Student: What surface does the nanobody cover on this target, a DUF3558 domain-containing protein from Nocardiaceae?

Target: MRKACLTAISVALLVGCSTDITGDAIADSPTDQTFDPCTIPDSTITAAGLDPASKDSMADKGYTTPGWTICGWEGPAGDPWYSFTVYFSETHTLEDVRGNPQNSDFSDVSIAGRTAVVYKVDIVDESDTCDVAFDTASGVATFTVLTLEAGIARSDVCDIAENHVRDVAMAFPAN

Starting nanobody: QVQLQESGGGLVQAGGSLRLSCAASGNTFDFFYLGWYRQAPGKEREFVAAISLSGRAKYADSVKGRFTISRDNAKNTVYLQMNSLKPEDTAVYYCASLGRGYWGQGTQVTVSS

Tutor: It covers a face of strands, including target I70, E74, T85, Y87 and L146, bordered by helical M58 and loops carrying D56, Y63 and L148. Numbering is sequential along each chain. All structures and effects here are computed, with none measured experimentally.

Student: What do the binder mutations T28G, F29Y and S54P do?

Tutor: T28 hydrogen-bonds to target T64 and T65, F29 rests against T65, W68, I70 and Y87, and binder S54 hydrogen-bonds to target D56. The predicted effect is strongly negative. No reliable pose emerges; lost hydrogen bonds may contribute.

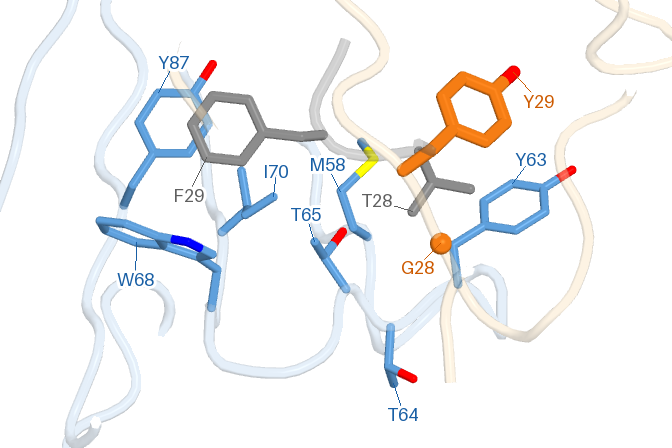
F29Y and T28G near target Y63, T65 and W68, with old side chains gray, new ones orange and target residues blue. Throughout, dashed lines are the polar contacts of just the one model drawn; the text counts only contacts that most of the models share.

Student: What about F32Y, Y33W and S54T?

Tutor: F32 lies against target D56, M58, I70, C71, G72 and T85, while Y33 bonds to target E74 and binder S54 to D56. The trial has a large negative predicted effect. Placement is uncertain, perhaps because all three side chains grow.

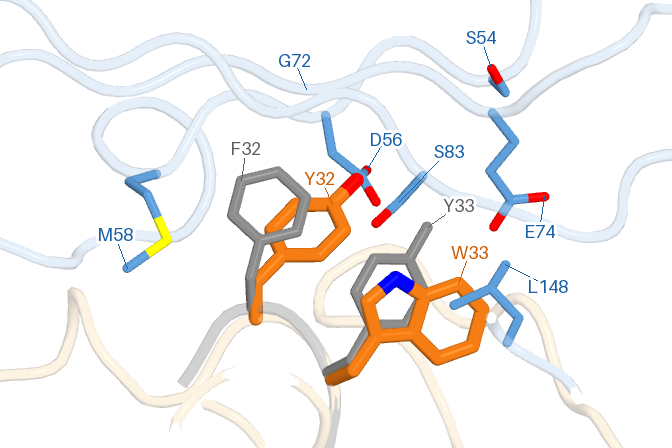
F32Y and Y33W, overlaid on the lead's pose, near target M58 and E74.

Student: And F29V, L53H and R100I?

Tutor: F29 sits by target W68, L53 contacts D56, M58, K61 and Y63, and R100 hydrogen-bonds to Y87 and T144. The predicted effect is sharply negative, and without a trustworthy pose the cause stays open.

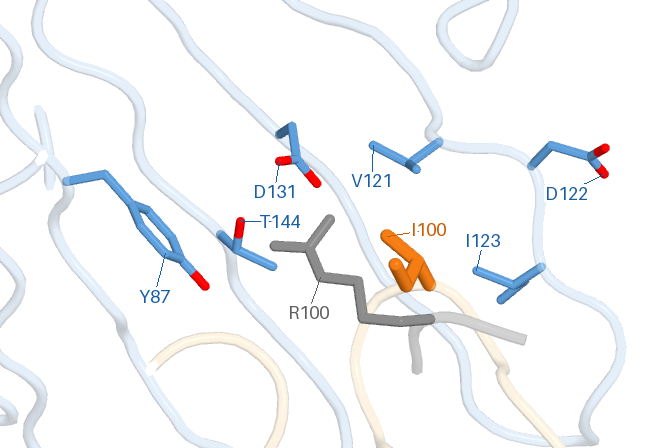
R100I, overlaid on the lead's pose, near target Y87 and T144.

Student: How do S54G and G99A fare?

Tutor: Binder S54 bonds to target D56, and G99 grazes I123 and L146. Their predicted effect is negative. Both replacements make only glancing contact, so losing the D56 bonds probably matters.

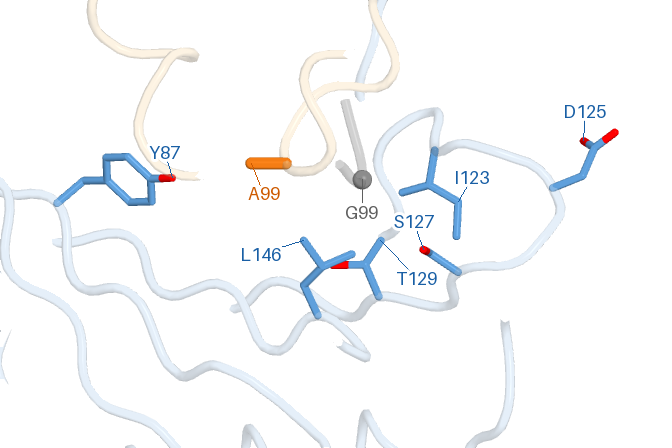
G99A near target Y87, I123 and L146.

Student: Suppose we combine R56K, L98Y and G99A?

Tutor: R56 forms a salt bridge with target E74, while L98 and G99 brush L146. Here the predicted effect is negative, with no dependable structure to explain it.

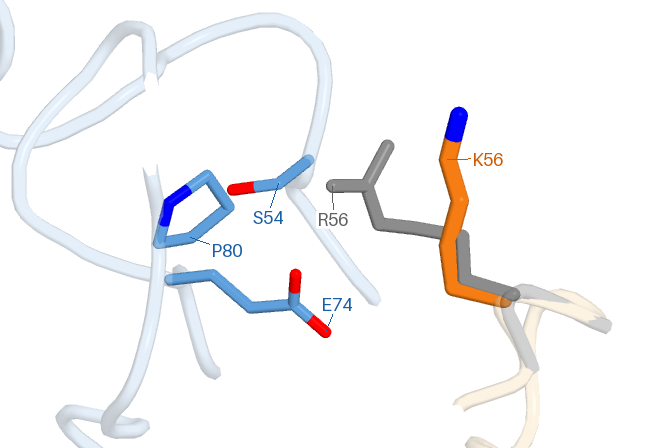
R56K, overlaid on the lead's pose, near target E74 and P80.

Student: What of F32Y with G99D?

Tutor: F32 packs between target M58 and T85, and G99 skims L146. The pair gives a negative predicted effect. The pose is doubtful, but burying new polar groups could be costly.

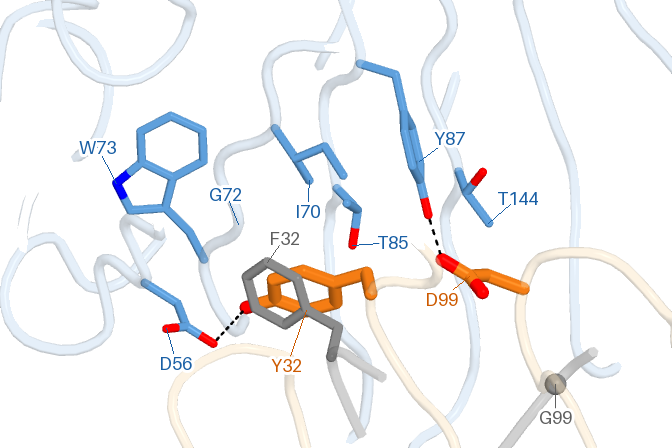
F32Y and G99D near target I70, T85 and Y87.

Student: And S52Y, S54V and G99S?

Tutor: S52 lightly touches target D56 and E74, binder S54 bonds to D56, and G99 makes little contact. The predicted effect is heavily negative. No convincing pose appears, though valine certainly lacks serine's hydrogen-bonding hydroxyl.

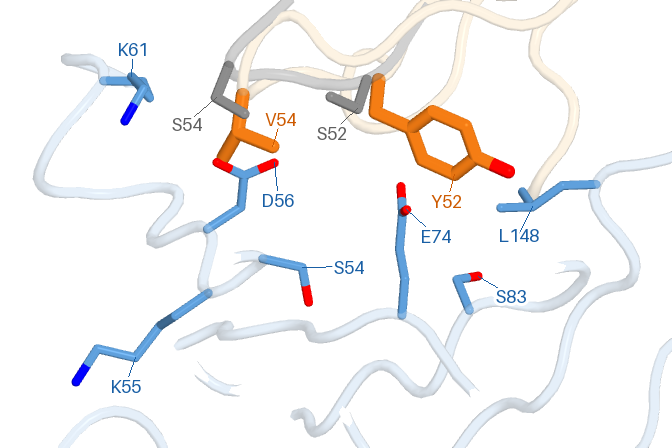
S54V and S52Y, overlaid on the lead's pose, near target D56 and E74.

Student: What happens with T28P and F32M?

Tutor: T28 leans on target Y63 and bonds to T64 and T65, while F32 covers the patch around I70. The predicted effect is strongly positive, making this the current lead. P28 packs against target Y63 and T65, and M32 against M58, I70 and T85. Proline may steady the loop and flexible methionine may fit more comfortably, but neither is tested alone.

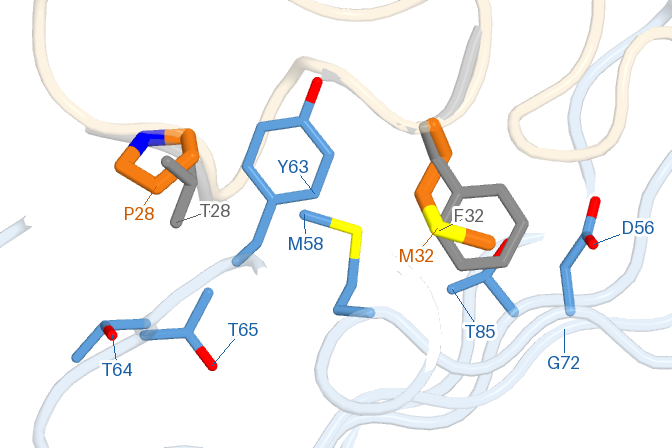
F32M and T28P near target M58, Y63 and T85.

Student: From there, what about F31W, K58H and G99L?

Tutor: F31 touches target Y63, K58 contacts L148 and bonds to P80's backbone, and G99's backbone bonds to D125. A large positive predicted effect makes this the current lead. W31 stays on Y63, H58 keeps L148 and hydrogen-bonds to E74, and L99 packs against T85, T144 and L146. Leucine plausibly fills space that glycine leaves empty, though credit belongs to the set.

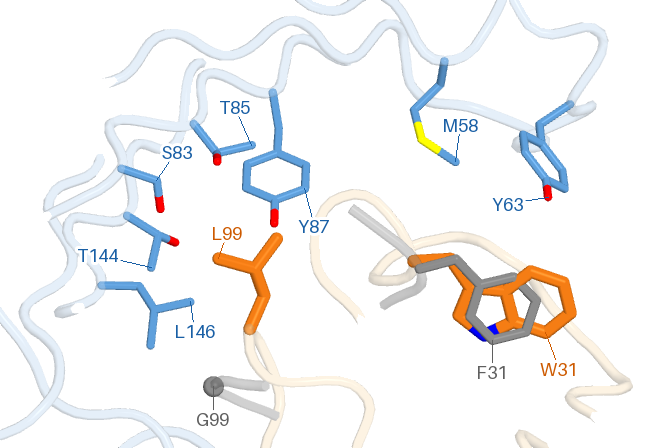
G99L and F31W near target Y63, T85, T144 and L146.

Student: How about H58M and L99F?

Tutor: H58 bonds to target E74, and L99 nestles by L146. The predicted effect is markedly negative. The pose is unreliable; methionine cannot replace histidine's bond, and phenylalanine may be too bulky.

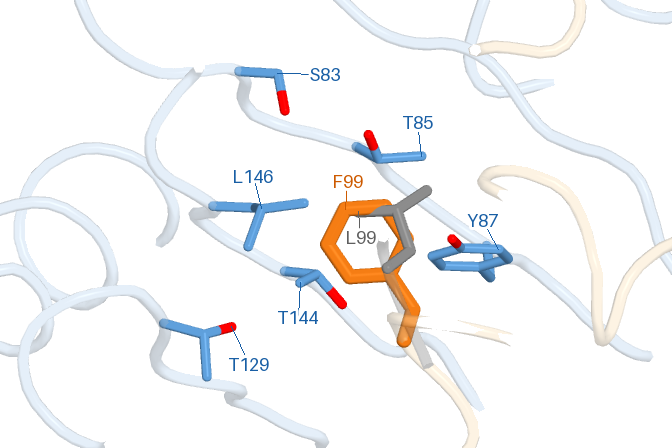
L99F near target T85, T144 and L146.

Student: And L99K with G101D?

Tutor: L99 contacts target T85, T144 and L146, and G101 grazes I123. The predicted effect comes out negative. K99 gains a salt bridge to target D131 and a bond to T144 but leaves T85 and L146, while D101 just brushes D122. The polar gains apparently fail to repay the lost packing.

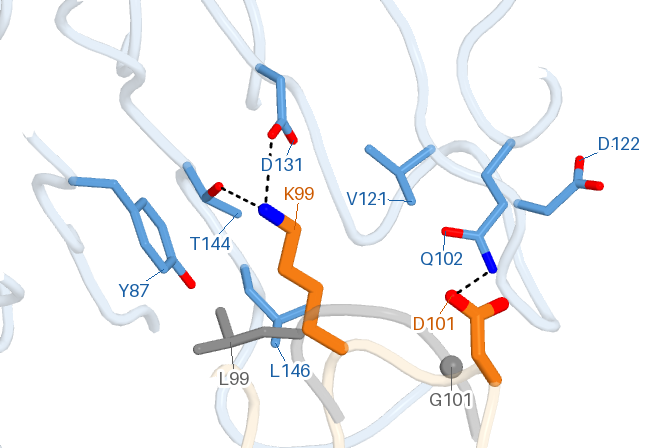
L99K and G101D near target D122, D131 and T144.

Student: What do Y33T, R56E and L99Y do?

Tutor: Y33 and R56 both meet target E74, and L99 meets L146. Together they have a strongly negative predicted effect. No pose is credible, and placing glutamate beside E74 could cause repulsion.

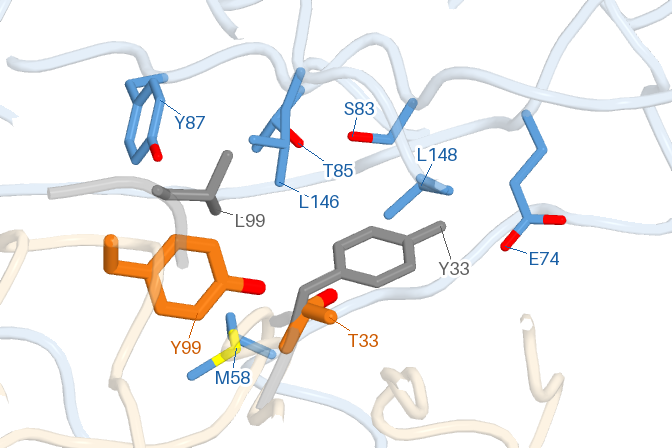
L99Y and Y33T, overlaid on the lead's pose, near target E74 and L146.

Student: What about W31V and L98M?

Tutor: W31 rests on target Y63, and L98 on L146. The predicted effect is neutral, and the current lead stays. V31 touches Y63 and M58, and M98 keeps L146, suggesting some latitude at both positions.

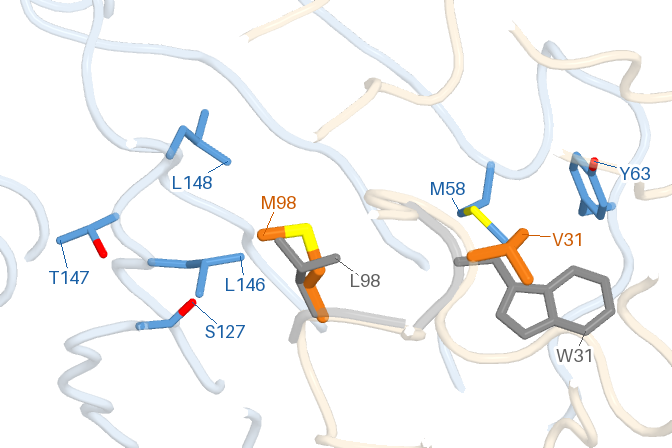
L98M and W31V near target M58, Y63 and L146.

Student: And M32F, H58K and L99G?

Tutor: M32 contacts target D56, M58, I70 and C71, H58 bonds to E74, and L99 packs by L146. Restoring the starting residues has a large negative predicted effect. F32 touches more target residues, but K58 trades E74 for P80, and G99 bonds to D125 without replacing leucine's packing. Some or all of the three removed residues evidently matter.

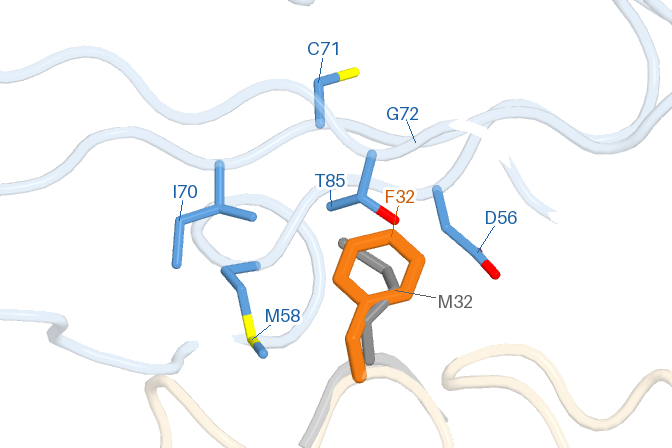
M32F near target M58, I70 and T85.

Student: How do W31I and Y33K fare?

Tutor: W31 lies on target Y63, while Y33 bonds to E74 and packs against S83 and L148. The predicted effect is steeply negative. Both replacements scarcely reach the target, and Y33's bond disappears. Since valine seems tolerated at 31, losing tyrosine is the likelier cause.

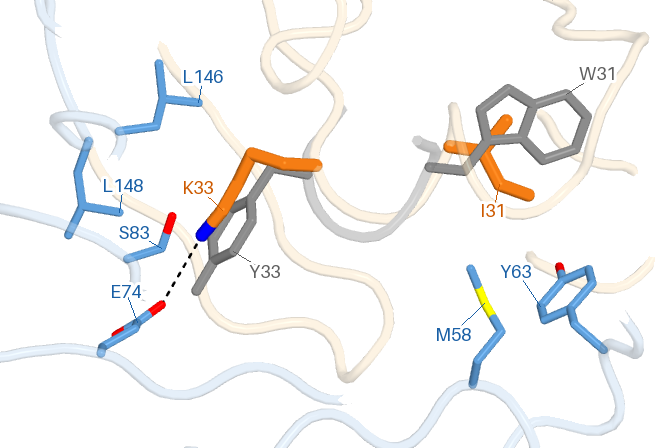
Y33K and W31I near target Y63, E74 and L148.

Student: What of L53V with S54Y?

Tutor: L53 spans target D56, M58, K61 and Y63, and binder S54 bonds to D56. This pair's predicted effect is strongly negative. Its pose is uncertain; valine may fall short, and tyrosine may crowd D56.

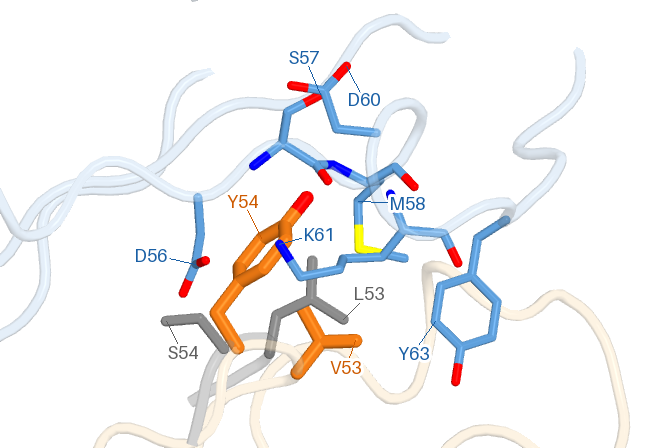
S54Y and L53V, overlaid on the lead's pose, near target D56 and K61.

Student: And P28Y, Y33W and R56H?

Tutor: P28 touches target Y63, and Y33 and R56 flank E74. The predicted effect is severely negative. The binder adopts a different pose in which none of the replacements holds a stable contact, perhaps because the new rings do not fit the original site.

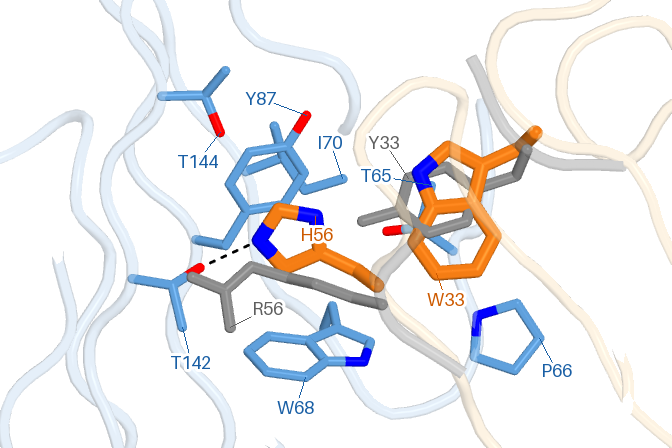
Y33W and R56H, with the old binder overlaid on the new pose, near target W68, I70 and Y87.

Student: Which design is best overall?

Tutor: The one carrying T28P, F31W, F32M, K58H and G99L, with a confidently modelled interface and a large predicted gain over the start.

Final nanobody: QVQLQESGGGLVQAGGSLRLSCAASGNPFDWMYLGWYRQAPGKEREFVAAISLSGRAHYADSVKGRFTISRDNAKNTVYLQMNSLKPEDTAVYYCASLLRGYWGQGTQVTVSS

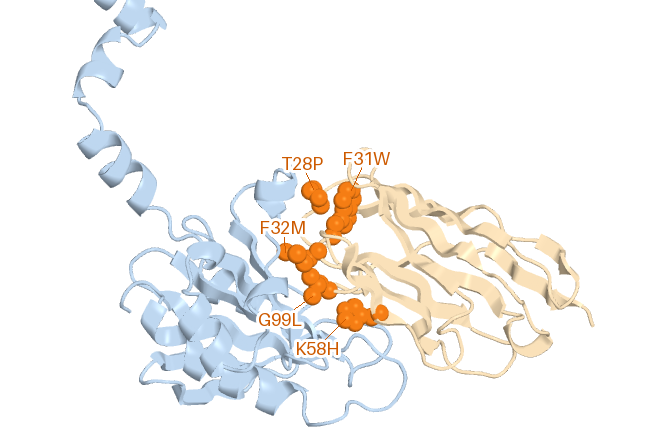
The final complex, with the target pale blue, the binder pale orange and changed side chains as orange spheres.

Student: So what does this target want from a binder?

Tutor: The predictions favor nonpolar packing beside well-placed hydrogen bonds. In CDR1, that means P28 and a hydrophobic residue at 31 against target Y63, F29 against W68, I70 and Y87, flexible M32 against M58 and I70, and Y33 bonding to E74. In CDR2, L53 covers target M58 and Y63, small polar S52 and S54 bond to D56, and R56 and H58 meet E74. In CDR3, medium-sized, nonpolar L99 fits against target T85, T144 and L146.

They disfavor replacing binder Y33 or S54, putting an acid beside target E74, and using charged or aromatic side chains at binder position 99. Because every trial combines mutations, these single-position preferences remain inferences.